# Reshaping a minibinder for a MarR-type helix-turn-helix domain

A phenylalanine sat on one of the target's helices, right beside an arginine, offering a greasy ring in a neighbourhood full of charge. It belonged to an HTH MarR-type domain-containing protein from Alphaproteobacteria, and its partner was a 92-residue minibinder. Every structure and outcome here was computed, and none came from an assay.

The target sequence: MAKNVLPTISFAGLTELLGYQIRQAQTASFRDLAGPFRKLGITPGEFSLLTIIDANMDIRQLDLVRIYGLDKSTLSVAVNRLSDRGMIRRRRLPQDRRNQGLSLTDAGQDLLQTATRIVNDQEDRMKMVISPQELDVLMGALRRIAATLRER

The starting binder: SEEEEIKELLKELEKVAKEIVEIAKELPDGEISEELWAKGEEFMEILEELKEKMSEEALKAVIKALFDFGDKNKQPGYGLEFFIDNLLFFPR

Co-folded model of the target and the binder:
């Protein structure tokens, strides 16, 4: 009797699912960032936007929609919030009068620099439990999984 | 009806958003409590369900209102915005 009884809260094969483990790691990472990011006044999504905009001067909002796979309305709200806070600015593009290019202000660059240090600290802590070889394999596997599932 | 479901979800979303702001106001900057995190997860679940049921235009209006509410309660109130953004930028 006793040896045949699994806990009533058995997860069965749930912990063996890739999706379960990916969600657990994502949740843990975002929860770890939540405190420092609250203090700084930035979100992980805003960090990603600032990072991409910093690397791609005059990137259009349309290009960001395509990169993120987000609906245009959602991205518009986020971009407007960063612009209203003085973190990004818009510029008219000579070759595309319907769309404006985005770039970081000096304040946006400063915010991104500080947020990057927070993210790098988290990255260092995660890498303390992962060998360089494991990291390379993991990154490749995650990228392939994401690409395959995005195609539908 | 789906309209009645949306109304109930919006009412619950507003309730949870207010709870998040009130919990966050009691926390030091840079701190996340188990209570705040649990309410944030509840908030994200409700918002995700609304995203499935609402038009893009209606959802945009709700999201803007939620950001505006969070902005009004900013210190130490960047908790609500974190949960909004987490769902919107990292959808499933």
């Amino acid at each position: 009797m006793a040896k045949n009884v699994l806990p009533t809260i058995s997860f069965a094969g749930l912990t063996e699912l890739l999706g379960y483990q990916i969600r657990q790691a994502q949740t843990a990472s975002f929860r770890d960032l939540a405190g420092p990011f609250r203090k700084l006044g930035i979100t992980p999504g805003e960090f990603s936007l600032l990072t991409i905009i910093d690397a791609n001067m005059d990137i259009r909002q349309l290009d960001l929609v395509r990169i993120y796979g987000l609906d245009k309305s959602t991205l518009s709200v986020a971009v407007n919030r960063l612009s209203d806070r003085g973190m990004i600015r818009r510029r008219r593009l000579p070759q595309d009068r319907r769309n404006q290019g985005l770039s970081l202000t000096d304040a946006g660059q400063d915010l991104l620099q500080t947020a990057t240090r927070i993210v790098n600290d988290q990255e260092d802590r995660m890498k303390m439990v992962i060998s360089p070889q494991e990291l390379d394999v993991l990154m490749g596997a995650l990228r392939r999984i994401a690409a395959t599932l995005r195609e539908r | 009806s789906e309209e009645e479901e949306i109304k109930e979800l919006l009412k619950e979303l507003e309730k949870v958003a207010k709870e998040i702001v009130e919990i966050a106001k009691e926390l030091p900057d840079g701190e996340i409590s188990e209570e705040l995190w649990a309410k944030g997860e509840e908030f994200m679940e409700i918002l995700e369900e609304l995203k499935e049921k609402m038009s893009e235009e209606a959802l945009k209006a709700v999201i803007k209102a939620l950001f505006d509410f969070g902005d009004k309660n900013k210190q130490p109130g960047y908790g609500l915005e974190f949960f909004i953004d987490n769902l919107l930028f990292f959808p499933r």

That phenylalanine was target F30, and binder F82, N86 and F90 rested against it. Each round of substitutions was compared with the reference, the best design up to that point.

## D29E/G79S

We began in the binder's loops, where D29 leaned on target K39 and G79 grazed target R38. The pair was predicted to boost binding and became the reference.

The pose shifted. E29 lay against target A34 and formed a salt bridge with R38, while S79 still only grazed that arginine. Binder E31 and E34 paired with target R31 and R23. Glutamate's longer reach may have helped, although neither substitution was tested alone.

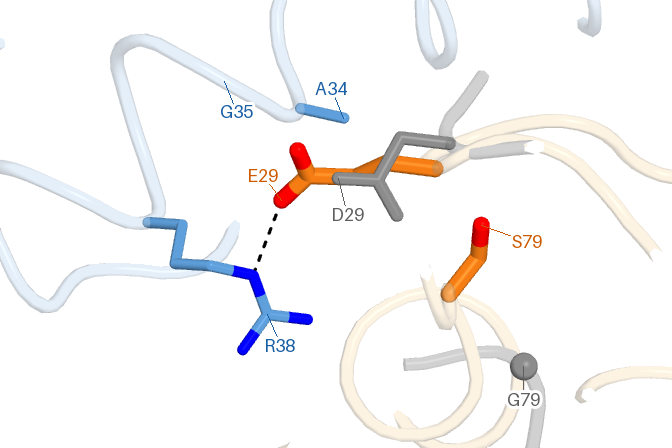
D29E/G79S near target A34, G35 and R38, with the old binder laid onto the new pose, old side chains gray, new ones orange and target residues blue. Here and below, any dashes link polar atoms that lie close in one sampled model; the text counts only contacts that most of the models share.

## P28E/Q75I

Binder loop residue P28 had no lasting target contact, and Q75 merely brushed target R38. The variant outperformed the reference in silico and replaced it.

E28 formed a salt bridge with target R31, as binder E31 lost its own, and binder I32 settled on target T27. I75 remained peripheral. Perhaps position 28 presented an acid to R31 more comfortably.

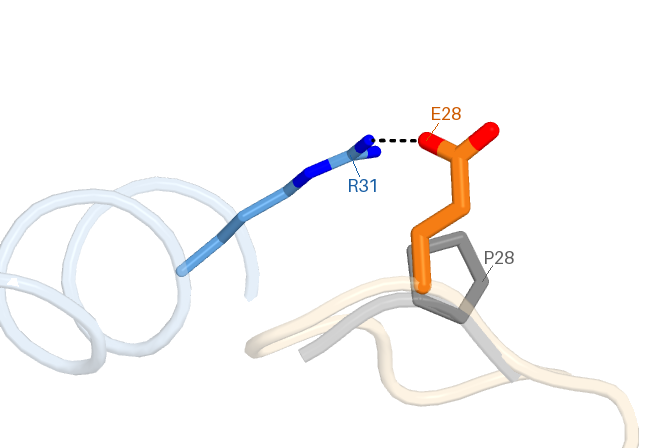
P28E beside target R31.

## E29D/K60E

Binder E29 held target A34 and R38, while K60, in helix 3, lay across target S73, S76 and V77. Substituting both gave a far poorer predicted binder, which was dropped.

E60 hydrogen-bonded to S76, but D29 scarcely reached R38. The pose moved, and the bridges to target R31 and R23 broke. Shortening the acid at 29 could have loosened that whole side.

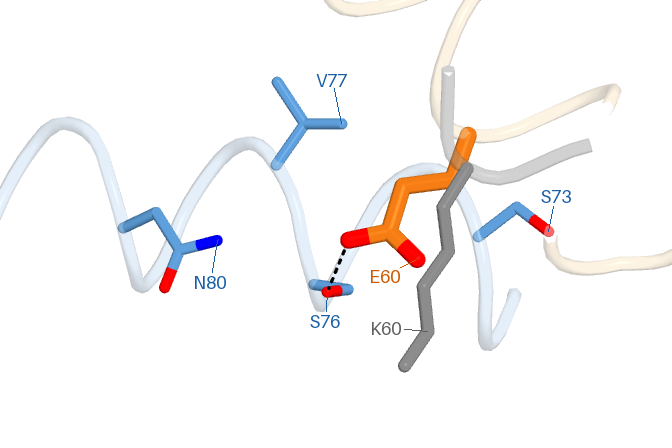
K60E with target S73, S76, V77 and N80.

## K60E/N86F

Again binder K60 left its place on target S73, S76 and V77, now joined by helix 4's N86, which hydrogen-bonded to target Q26 and touched F30. This combination was expected to help, and it was carried forward.

E60 hydrogen-bonded to S76 while retaining S73 and V77. F86 packed against Q26 and F30, plausibly trading a polar bond for more buried nonpolar surface. Since K60E was tolerated here, suspicion for the previous loss fell mainly on E29D.

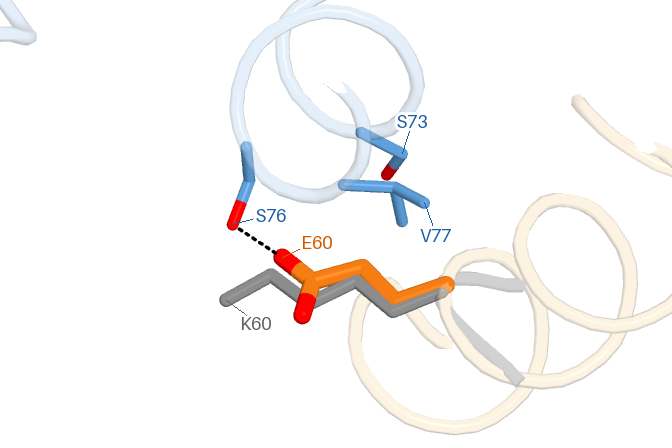
K60E with target S73, S76 and V77.

## D85L/F86R

In binder helix 4, D85 hydrogen-bonded to target T43 and the backbone of G45, and F86 covered target Q26 and F30. Replacing them was predicted to diminish binding sharply, so both stayed.

In a shifted pose, L85 touched T43 and E46 without those hydrogen bonds, and R86 barely met Q26. Target G45 sat at the start of a helix, where free backbone NH groups welcome a carboxylate. Losing that match, the aromatic packing, or both probably explained the fall.

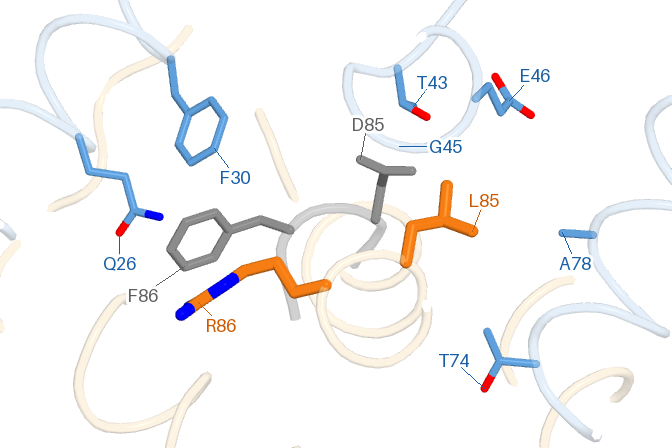
D85L/F86R with target Q26, F30, T43, G45, E46, T74 and A78.

## G70A/K74D

Neither G70, in binder helix 3, nor K74, in the following loop, touched the target steadily. The variant performed about like the reference in silico and was not adopted.

The new side chains also stayed clear. Elsewhere, binder E56 gained a backbone hydrogen bond to target S73 and binder D68 lost its bridge to target R81, changes that may have cancelled.

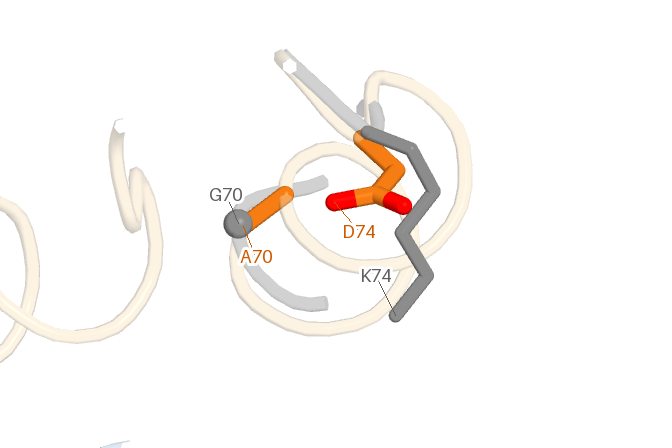
G70A/K74D, with no target residue close enough to draw.

## K11E/E81T

Binder K11 sat in helix 1, off the interface, and E81, in helix 4, skimmed target T43. Predicted binding was essentially unchanged, and the reference stood.

E11 made no steady contact, and T81 only brushed target T43 and R81. Apparently neither position carried much load.

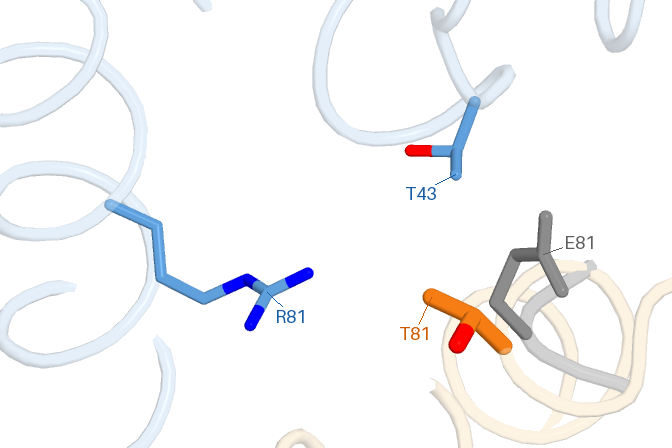
E81T near target T43 and R81.

## G30F/I63W

Binder loop residue G30 lay just within reach of target F30, R31 and A34, while helix 3's I63 nestled against target S73, T74 and V77. The double substitution underperformed badly in silico and was discarded.

No reliable pose emerged, leaving no contacts to interpret. Either large ring might have crowded a place that suited something smaller.

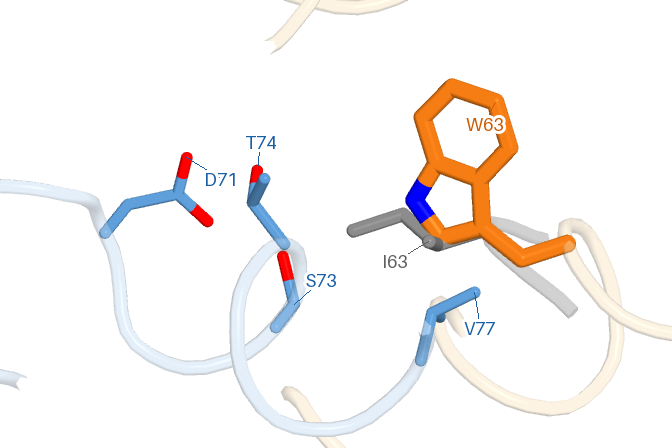
I63W with target D71, S73, T74 and V77.

## E29G/E34L

Two binder acids came next: E29, bridged to target R38 and touching A34, and helix 2's E34, bridged to target R23. Exchanging them was expected to hurt severely, and the reference kept both.

Neither G29 nor L34 held any steady contact. The pose shifted, and binder E28 lost target R31 too. These acids likely worked together to hold the binder along the arginine-rich helix.

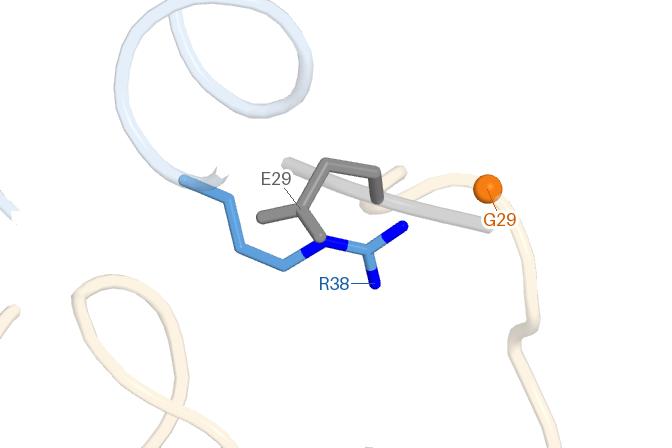
E29G near target R38, with the old binder laid onto the new pose.

## I32M/F89L

Binder loop residue I32 rested on target T27 and F30. F89, in helix 4, reached among target G45, L49, Y68, L70 and A78. The result was a much poorer predicted binder, and it went no further.

M32 lost touch with the target, while L89 ended up against F30, P44 and G45 in an altered pose. Leucine may have been too small for the pocket, though the loss at 32 could also have mattered.

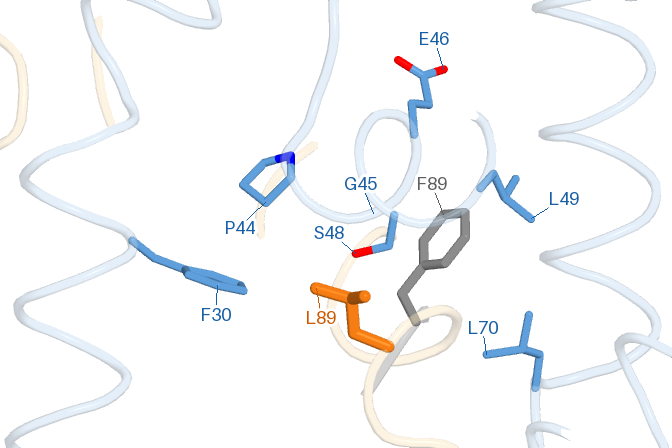
F89L with target F30, P44, G45, E46, S48, L49 and L70.

## E60Q/K64E

Along binder helix 3, E60 hydrogen-bonded to target S76 and touched S73 and V77, and K64 also touched V77. These substitutions were predicted to diminish binding and were left behind.

Q60 and E64 preserved the packing, but the bond to S76 disappeared. A charged carboxylate may have been the better acceptor for that hydroxyl, although the charge reversal at 64 confounded the comparison.

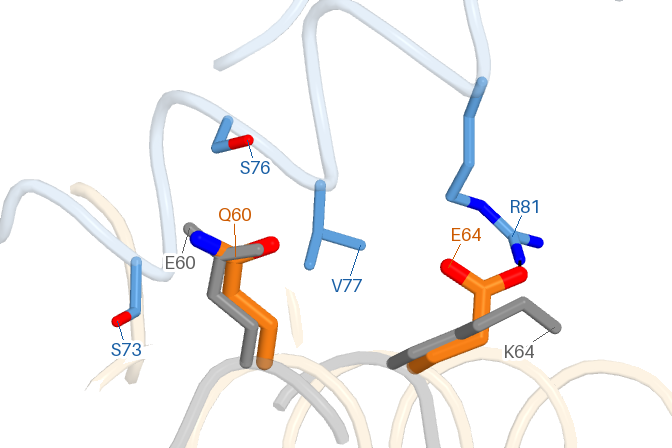
E60Q/K64E with target S73, S76, V77 and R81.

## W37Y/D85F

Binder W37, in helix 2, lay on target R23 and T27, and D85 bonded to target T43 and G45. This variant underperformed the reference by a wide margin in silico and was set aside.

It could not be placed with confidence. Phenylalanine could not supply aspartate's hydrogen bonds, and tyrosine offered less surface than tryptophan, so either might have contributed.

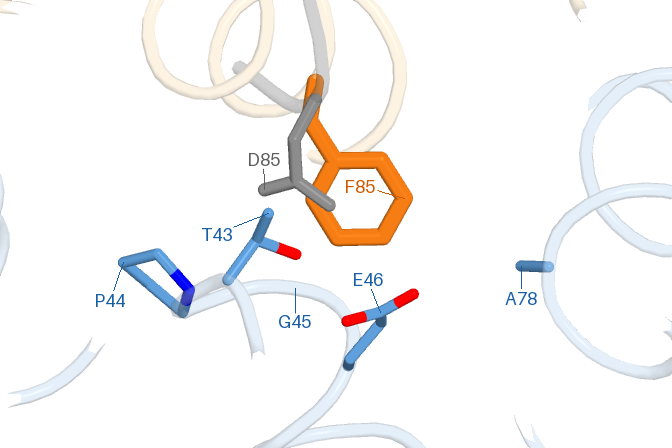
D85F with target T43, P44, G45, E46 and A78.

## L59K/D85F

Here the substitution of binder D85, the partner of target T43 and G45, accompanied one at L59, which touched target S73 from helix 3. The pair was expected to hurt greatly and was not retained.

Again the pose was uncertain. Every variant lacking D85 had fared badly, which suggested a need for that acid without isolating it.

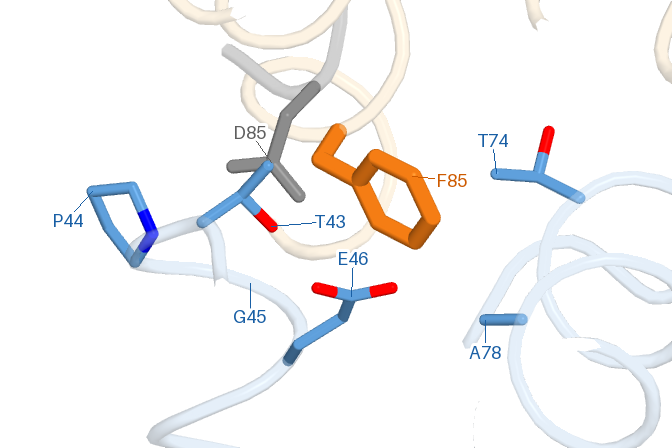
D85F with target T43, P44, G45, E46, T74 and A78.

## E12K/K74D/E81T/P91F

Binder E12 in helix 1 and loop residues K74 and P91 had no steady target contacts, and E81 just skimmed target T43. Together, the substitutions made a better predicted binder, our new reference.

T81 brushed target T43 and R81, and the others stayed clear. Binder E29 added packing on target G35 and R38, and binder E56 gained a backbone hydrogen bond to target S73. Similar changes had appeared in neutral rounds, so the contacts did not explain the gain.

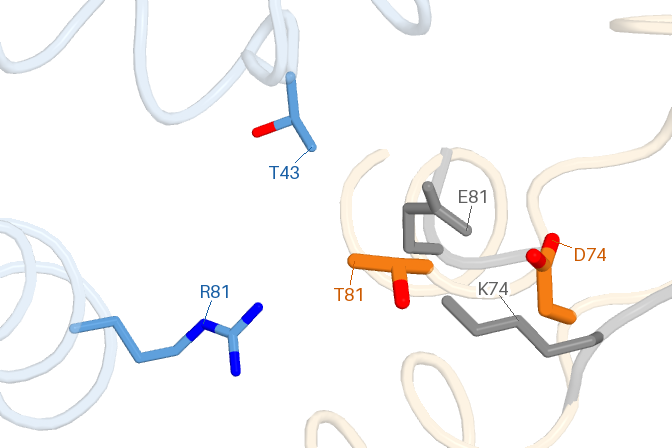
E81T/K74D, with target T43 and R81.

## S33Y/K51F/D71Q/D85M

Binder loop residue S33 had no steady partner, but helix 2's K51 bridged to target D71, the binder's own D71 in helix 3 bridged to target R81, and D85 bonded to target T43 and G45. Predicted binding diminished steeply, and the reference held.

No trustworthy pose was found. Removing several charged anchors at once was a plausible cause, with no way to apportion blame.

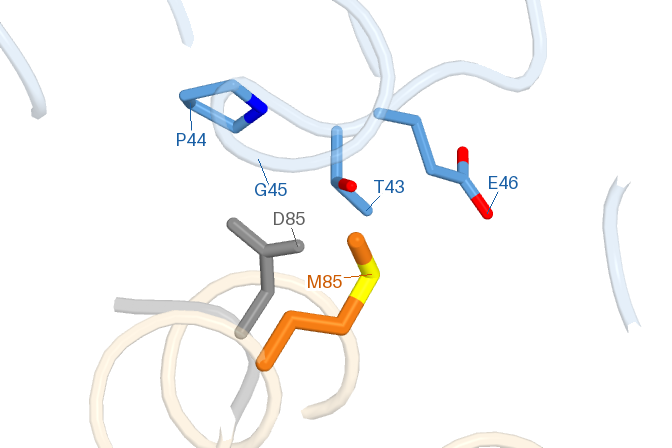
D85M with target T43, P44, G45 and E46, the variant laid onto the earlier design's pose.

## G30W/E31D/K64V/F82V

Binder G30 grazed target R31 and A34, E31 leaned on R31, and K64 touched target V77. F82, in helix 4, spread across target F30, L33, A34, F37 and P44. The variant was a far poorer predicted binder and was rejected.

V82 retained only P44, D31 barely reached R31, and V64 kept V77. W30 packed on target F30 and A34, but binder E28 lost its salt bridge. Both the underfilled hydrophobic patch and the disturbed loop probably cost something.

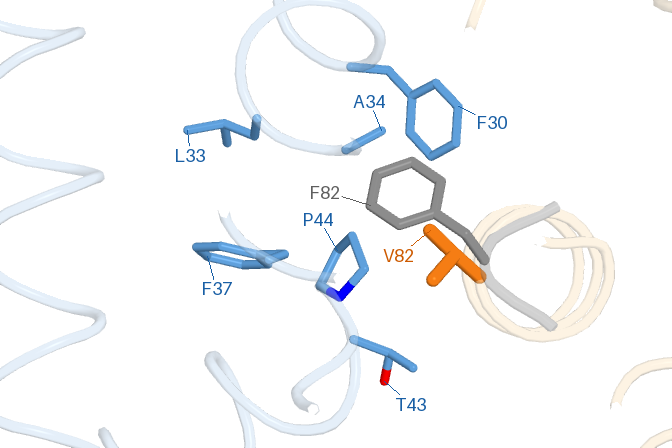
F82V with target F30, L33, A34, F37, T43 and P44.

## The design with E12K/P28E/D29E/K60E/K74D/Q75I/G79S/E81T/N86F/P91F

The best design came from the E12K/K74D/E81T/P91F round. It far outperformed the starting binder in silico, with a confidently predicted interface.

Its sequence: SEEEEIKELLKKLEKVAKEIVEIAKELEEGEISEELWAKGEEFMEILEELKEKMSEEALEAVIKALFDFGDKNDIPGYSLTFFIDFLLFFFR

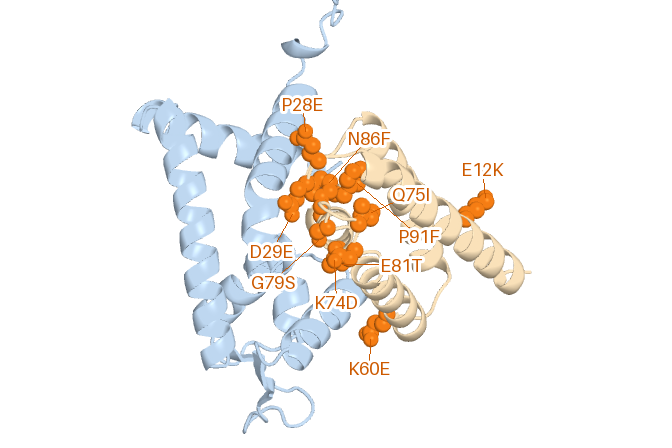
The final complex, target pale blue and binder pale orange, with side chains that differ from the start as orange spheres.

So what did this target want? The predictions favored an aromatic core, with binder F82, F86 and F90 around target F30, and F89 reaching toward target L49, Y68 and L70. They favored aspartate at binder 85, facing target T43 and the G45 backbone, and glutamates at binder 28, 29 and 34 for target R31, R38 and R23. Binder I32 and W37 covered target T27. Along helix 3, binder I63 packed on target V77 and E60 bonded to target S76, while binder K51 and D71 paired with target D71 and R81.

The substitutions to avoid, judged always in combination, were those that shrank the core aromatics, shortened or removed the acids, put a hydrophobic side chain at binder 85, or forced large rings into binder positions 30 and 63.